A phenylalanine projects from a loop of Imm1, an immunity protein from Streptomyces, at one end of an otherwise largely helical binding site. This site was the target for a minibinder of 66 residues.

Target sequence: MFEIRVICDPADADRVTAALTTAFAIGDARRYPTRDGKRTRLYLAADHHPAPKDWPTPEQAYASAPSINSEIGWTACTLATAECFTELDREFYLRKAALLDRIALLDEPAGTDGDATDTAFAAAVYLLDIDQPGVICDPRAYVRQQYARLHDQ

Starting binder: MTKLERKLNRVMSLLIKAAIKYGKSEEDMENALQALEELKQASIKKGREKGYTDEEIVEDPFRLLN

A model of the two together, with the target as the first chain:
């Protein structure tokens, strides 16, 4: 949760608010004139967009996933056979991101610091960068949604 | 330990810890740890065979570091 503060021309206020609502989940919005009356102050309560309601839970996404250690082995073997400085297939990055998400999900209840969480997030962002889906969403939730689709084919 | 080995170690350490924590058996754990060791050796061998410097290898040549 965070607050966005904007000073803009009154004519721009609606367009700015609309753009920010596309990028973020906007709660309470307040407008005040500036002291000289020439511009508008916007105060917007904001958060990241939540995952869509129909996106799978972690349990749903990974219900049929191979074991953690099997996926570690697959990831390691795939990298070991790849040529240096080449991009791998999208499937590799999806499965790597899913593996790291699963490790983070197991570590987080135990109060493990953010190494696993930070690494899972970075891998999820990398998948978003590959896919460029045009929406701002929870990157780890996106990985779960995409991983579930892999098994629905 | 080389600069490449140190930079690979963050993600490698995470995966090694997970293999130990979440293995179903000693054999399951050992198989995963062996695969990770083979990856480490393959990364070093490939980088040096291609004539890359340690710095070039470190620039995430295998996409594991992110």
């Amino acid at each position: 949760m965070f607050e966005i503060r904007v000073i803009c021309d009154p004519a721009d206020a609606d367009r700015v608010t609309a753009a920010l609502t596309t990028a973020f989940a906007i709660g309470d919005a307040r407008r005040y004139p500036t002291r000289d009356g020439k511009r508008t102050r916007l105060y917007l309560a904001a958060d990241h967009h939540p995952a869509p309601k129909d996106w799978p839970t972690p349990e749903q996404a990974y219900a049929s996933a191979p074991s953690i250690n099997s996926e570690i082995g697959w990831t390691a073997c795939t990298l070991a056979t790849a040529e240096c400085f080449t991009e791998l297939d999208r499937e590799f990055y999806l499965r790597k991101a899913a593996l790291l998400d699963r490790i983070a999900l197991l570590d987080e209840p135990a109060g493990t610091d953010g190494d696993a969480t930070d690494t899972a997030f970075a891998a999820a962002v990398y998948l978003l960068d590959i896919d460029q889906p045009g929406v701002i969403c929870d990157p780890r939730a996106y990985v779960r949604q995409q991983y579930a689709r892999l098994h629905d084919q | 330990m080389t600069k490449l080995e140190r930079k690979l170690n963050r993600v490698m350490s995470l995966l090694i810890k997970a293999a130990i924590k979440y293995g179903k058996s000693e054999e399951d754990m050992e198989n995963a740890l062996q695969a990770l060791e083979e990856l480490k050796q393959a990364s070093i061998k490939k980088g040096r065979e291609k004539g890359y410097t340690d710095e070039e290898i470190v620039e995430d040549p295998f996409r594991l570091l992110n």

The structures and the effects on binding described here all came from computation, not from experiment.

The binder's first helix lay against target I103, L106 and D107, its second followed the target helix from N69 to A80, and its third met L79, K96 and the loop bearing C84 and that phenylalanine, F85. In what follows, positions up to 66 are the binder's and higher ones the target's. Each candidate was made from the reference, the best design so far, and compared with it.

The first candidate was L15V/A42L. In helix 1, L15 had grazed target I72, L99, L100 and I103, while A42 in helix 2 had rested on A80. The pair left a far weaker predicted binder, with no reliable bound arrangement. Leucine may have crowded A80, or valine may have left a hollow, but neither swap was tested alone.

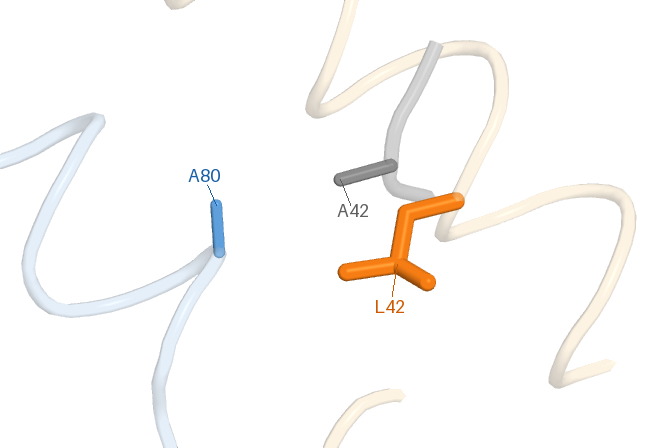
A42L beside target A80, with the old side chain gray, the new one orange and target residues blue. Here and below, any dashes link polar atoms that lie close in one sampled model; the discussion ignores those that don't recur across predictions.

R48Y/D60N changed residues in helices 2 and 3, neither in lasting contact with the target. Our model estimated that the pair greatly boosted binding, and it became the reference. N60 lay against target C84, while Y48 still had no steady partner. Binder E59 gained contact with F85 and A32 with I72, although R10 lost its salt bridge to D115. Removing a charge beside the target loop plausibly let helix 3 settle there, but the credit could not be assigned to either swap.

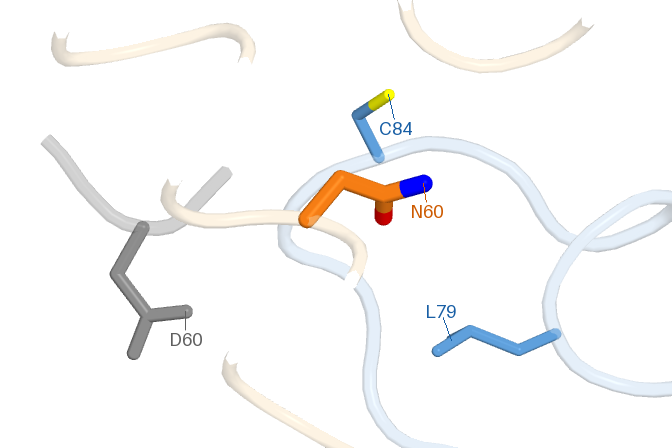
D60N with target L79 and C84, the old binder superimposed on the new pose.

Let's talk about E59V/L64K, in helix 3, where E59 had touched target F85 and L64 had covered T75 and L79. The pair was predicted to hurt binding badly. Neither new residue held a contact. The likelier culprit was lysine, whose charge is poorly suited to covering a leucine.

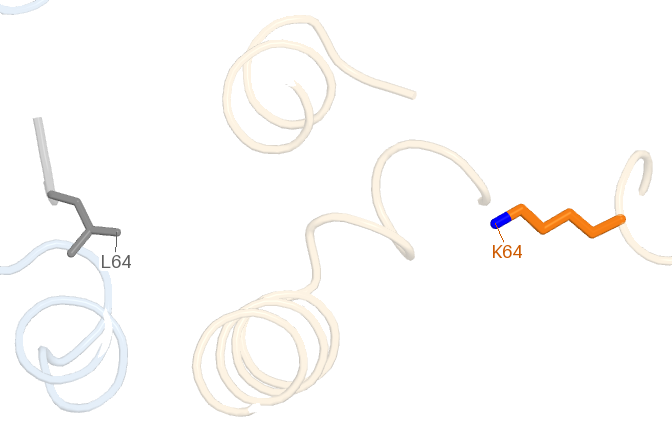
L64K, with the old binder superimposed on the new pose and no target residue near enough to draw.

Y22V/D28H replaced a helix 1 tyrosine that lay on target I68 and L106 and hydrogen-bonded to D107, and a helix 2 aspartate that bonded to N69. Should the binder carry both, the prediction ran, its affinity would fall steeply. No dependable pose emerged. Valine has neither tyrosine's reach nor its hydroxyl, though histidine may also have contributed.

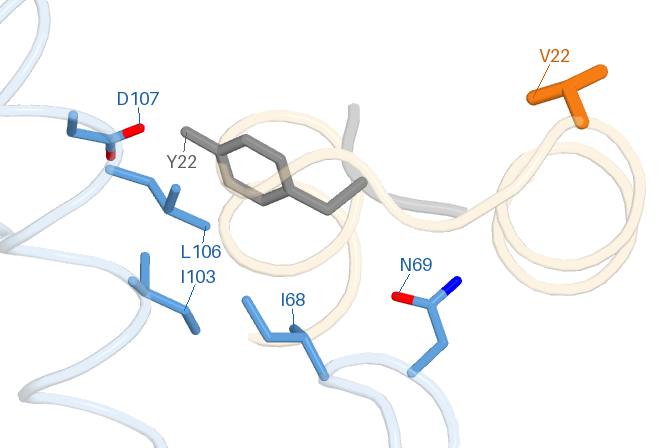
Y22V among target I68, N69, I103, L106 and D107, the variant superimposed on the earlier pose.

In helix 1, A19E altered an alanine that made a backbone hydrogen bond to target N69. The swap left a much weaker binder in the model, which could not place it with confidence. Glutamate has the same backbone atoms, so the trouble probably lay in accommodating its long, charged side chain.

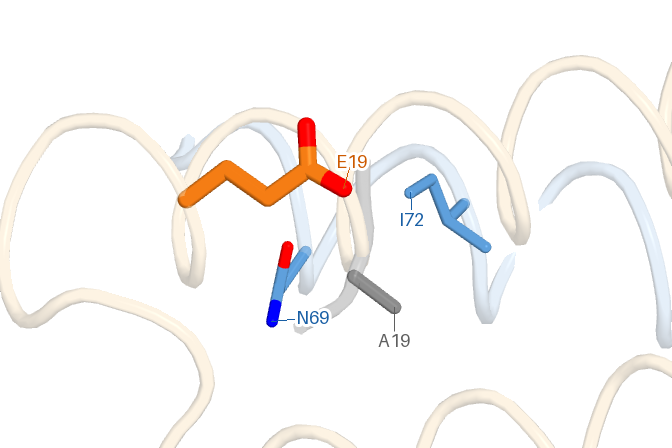
A19E near target N69 and I72, the variant superimposed on the earlier pose.

E56N changed a helix 3 residue that only brushed target F85. Our model estimated that it diminished binding. N56 held no contact, and binder Y52 came away from C84 and L64 from T75, though R10 regained its salt bridge. Glutamate may have helped position this end of the binder indirectly.

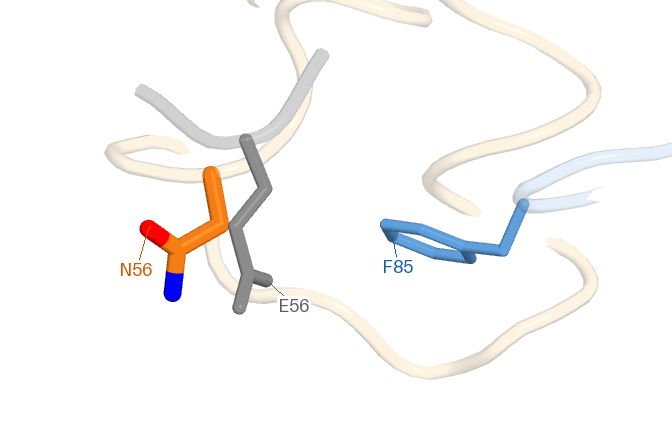
E56N beside target F85.

Consider L36N, at a helix 2 leucine that had leaned on target I72. It was predicted to hurt binding severely, and no trustworthy complex was found. The polar amide of asparagine was presumably a poor partner for the hydrocarbon side chain of isoleucine.

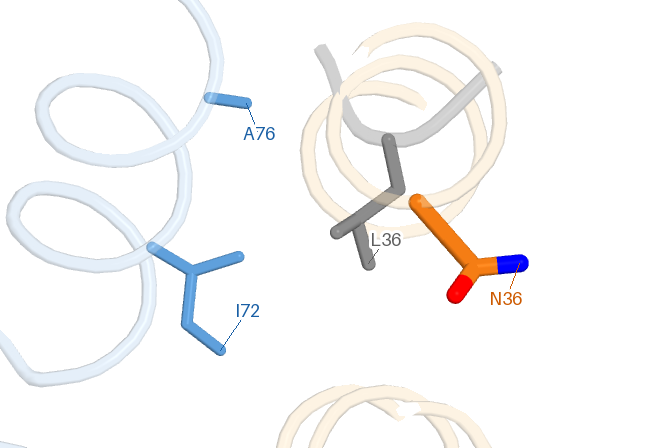
L36N with target I72 and A76.

L65F enlarged a helix 3 residue that touched target T119. With this swap, affinity was expected to hold about steady, so the reference stayed. F65 kept T119 and also reached L100. There was evidently room for a ring, but the added contact brought no clear benefit.

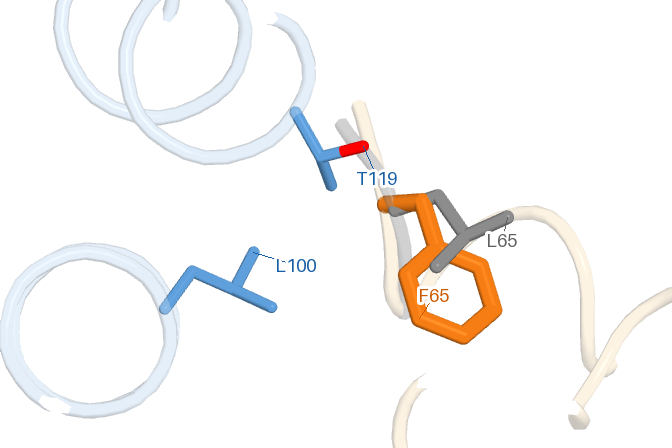
L65F with target L100 and T119.

R63S/L64I changed neighbors in helix 3. R63 had lain on target L79 and hydrogen-bonded to the T86 backbone and, through its own backbone, to K96; L64 had covered T75 and L79. The pair left a roughly equally good predicted binder and was not kept. S63 only skimmed L79 and K96, but I64 held L79 and binder N60 gained F85. Those contacts may have offset the loss of the arginine.

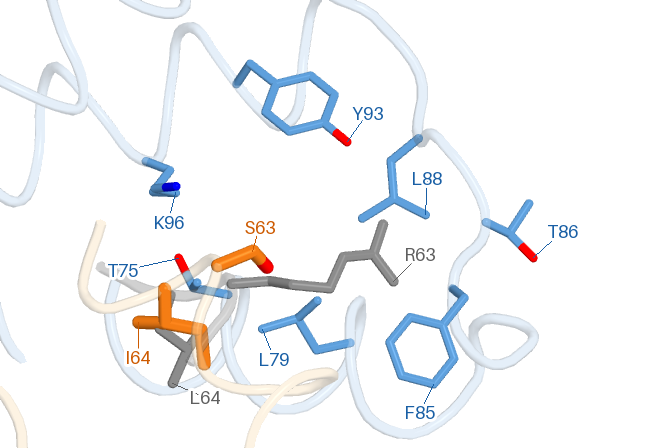
R63S/L64I among target T75, L79, F85, T86, L88, Y93 and K96.

Y52Q/E56M replaced a loop tyrosine resting on target C84 and F85, along with the glutamate at the edge of F85. Our model estimated that the pair sharply diminished binding. Neither replacement engaged the target steadily. Losing the aromatic ring was a plausible cause, although the earlier swap at position 56 had been costly by itself.

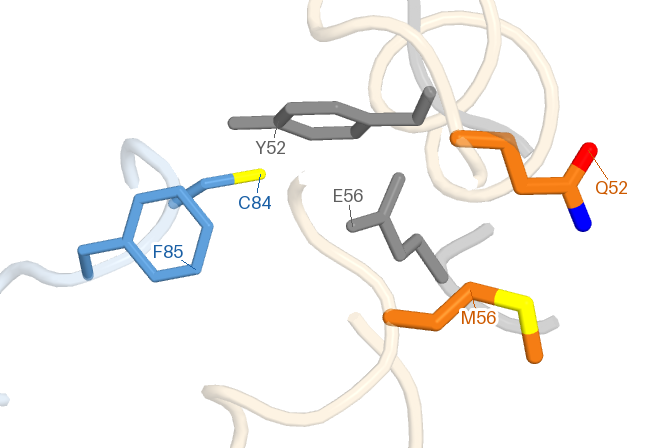
Y52Q/E56M beside target C84 and F85.

Let's turn to G23R, in the loop after helix 1, where glycine had lightly touched target N69. It was predicted to hurt binding greatly. Arginine also just grazed N69, but the binder shifted, and its Y52 and E59 lost their hold on the target loop. Glycine permits backbone angles that other residues resist, and this turn may have depended on them.

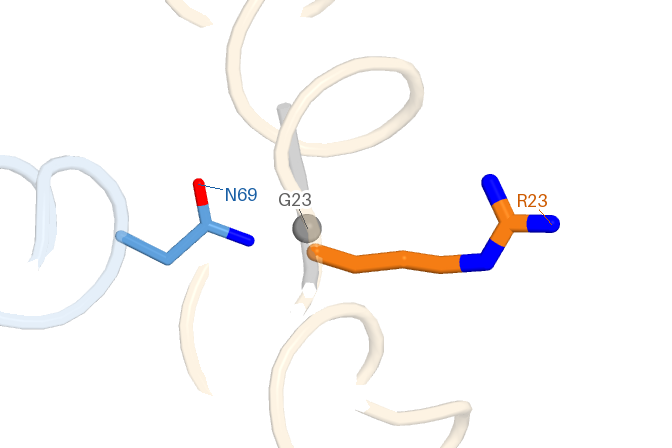
G23R near target N69.

A32M lengthened a helix 2 residue tucked against target N69 and I72. Should the binder carry it, the model indicated, affinity would fall a long way. M32 kept both partners and added G73, yet binder A19 lost its bond to N69, and L14 left A116 and T119. The extra bulk probably wedged helix 1 out of place.

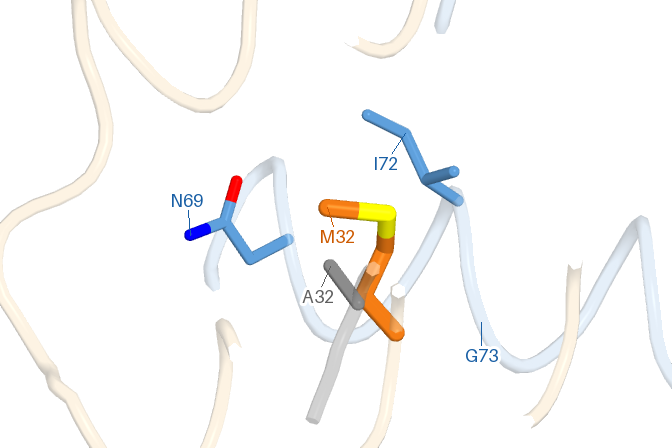
A32M with target N69, I72 and G73.

G23A/R63K changed both the glycine near target N69 and the arginine that met L79, T86 and K96. The pair left a far weaker predicted binder. A23 still brushed N69, while K63 had no stable partner and binder Y52 and E59 lost contacts with the target loop. A strained turn, a disengaged helix 3 or both could have been responsible.

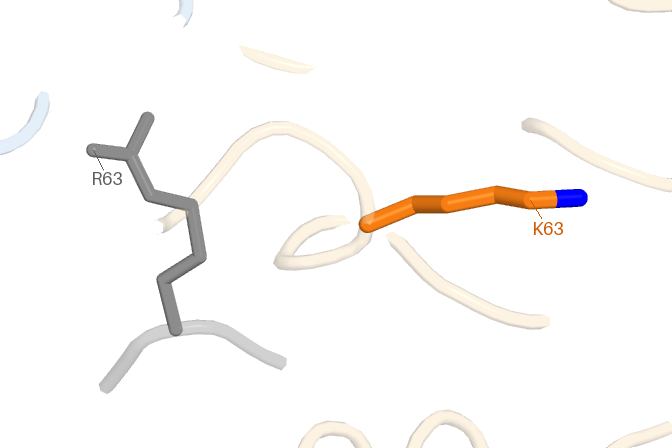
R63K, with the old binder overlaid on the new pose and no target residue within drawing range.

D28E/R63L lengthened the aspartate at target N69 and replaced the same arginine beside L79, T86 and K96. Our model estimated that binding was greatly diminished. E28 hydrogen-bonded to S67 in place of N69, and L63 made no lasting contact. Either change might have loosened the interface.

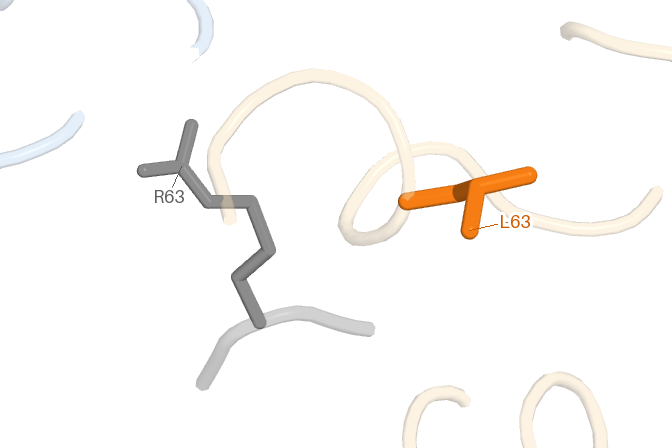
R63L from the paired swap, with the old binder overlaid on the new pose and no target residue close enough to show.

Now take R63L alone, again replacing the partner of target L79, T86 and K96. It was predicted to hurt binding badly, even without D28E. L63 found no steady partner, binder E59 left F85, and L64 left T75. Since serine had been tolerated here alongside L64I, losing arginine was probably not the whole explanation; leucine itself may have seated helix 3 differently.

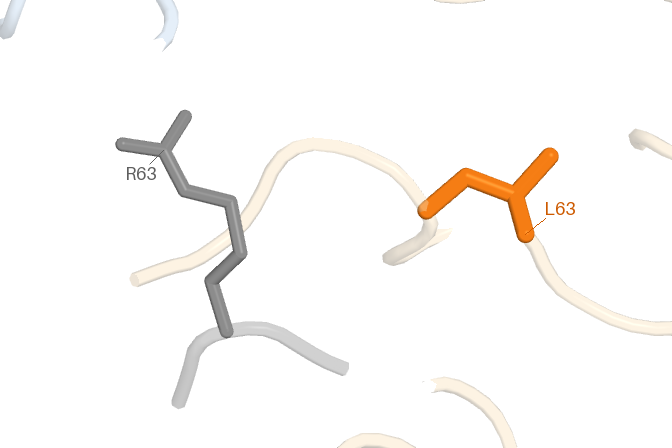
R63L alone, with the old binder overlaid on the new pose and no target residue close enough to show.

A32L/P61F changed the alanine against target N69 and I72 and a helix 3 proline that skimmed L79. With both swaps, affinity was expected to fall sharply. L32 kept its partners and F61 had no steady one, while the bonds to N69 rearranged and binder A19 lost its own. The resemblance to A32M suggested crowding at position 32, though P61F could not be cleared.

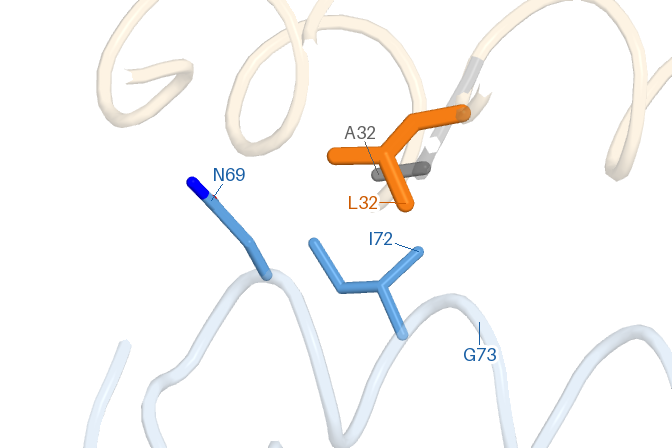
A32L with target N69, I72 and G73.

K50I replaced a helix 2 lysine that had no regular contact with the target. It left the binder about as good in the model and was not adopted. I50 reached C84 and F85, but binder Y52 lost C84 and E59 lost F85, apparently an even trade.

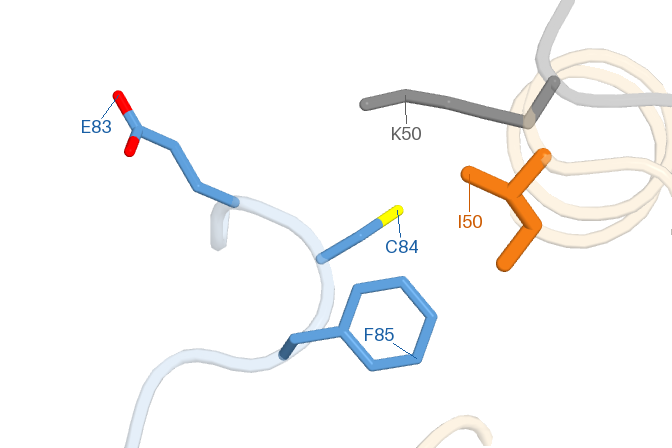
K50I with target E83, C84 and F85.

E59S shortened the helix 3 glutamate lying on target F85. Our model estimated that it did not appreciably change binding, and the reference stood. S59 only grazed F85 and nothing else changed at the interface, suggesting that this contact contributed little.

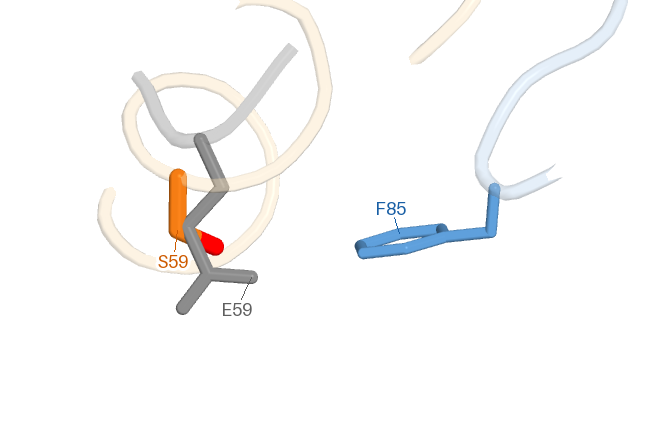
E59S beside target F85.

Let's talk about P61L, at the helix 3 proline on the fringe of target L79. It was predicted to help binding and became the reference. L61 itself still only skimmed L79, but binder N60 gained a hydrogen bond to the F85 backbone, E56 closed onto F85 and L14 reached I103, while R63 gave up L79 and K96. Leucine may have let the helix settle better than rigid proline did. That need not hold for any replacement, since phenylalanine had been tried only in the poorly faring pair with A32L.

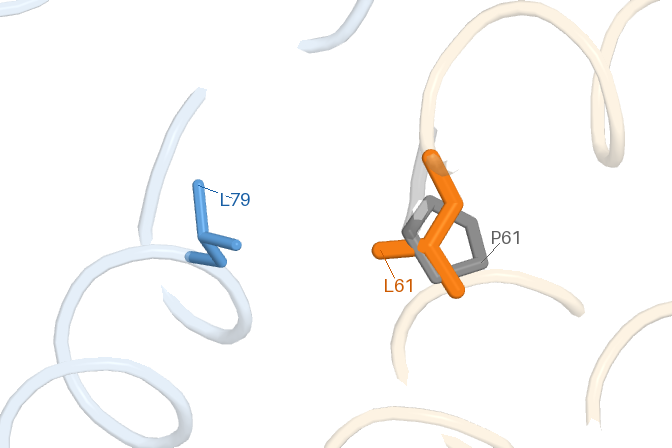
P61L near target L79.

The best design overall carried R48Y/D60N/P61L. It was predicted to bind far better than the starting binder, with a confidently modelled interface.

Final binder: MTKLERKLNRVMSLLIKAAIKYGKSEEDMENALQALEELKQASIKKGYEKGYTDEEIVENLFRLLN

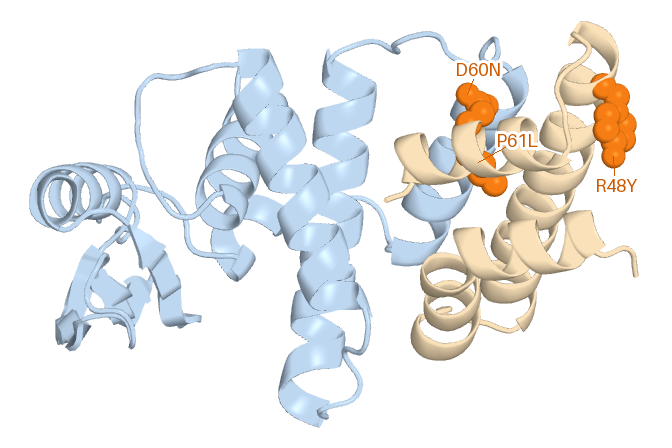
The final complex, with the target pale blue, the binder pale orange and the side chains changed by R48Y/D60N/P61L as orange spheres.

Along the target's helices, the predictions favored nonpolar side chains on nonpolar partners, most clearly binder L36 on I72, with leucine or isoleucine at 64 against L79. They favored small residues near target N69, namely alanine at 19 and 32 and glycine in the turn at 23. The aromatic Y22, which met I68, L106 and D107, and the small A42 on A80 also seemed worth keeping, though each was changed only in a pair. Binder L14, A18, L39, the K21 salt bridge to D107 and the K46 bonds to the target backbone also carried the interface but were never varied.

At the target loop around C84 and F85, the predictions favored tyrosine at 52, glutamate at 56, neutral asparagine at 60 (introduced together with Y48) and leucine over proline at 61, with R63 reaching F85, T86 and E87. Positions 50, 59 and 65 allowed some latitude. The changes to avoid, on this computed evidence, were added bulk near N69, polar or charged residues at the nonpolar contacts, and leucine at 63.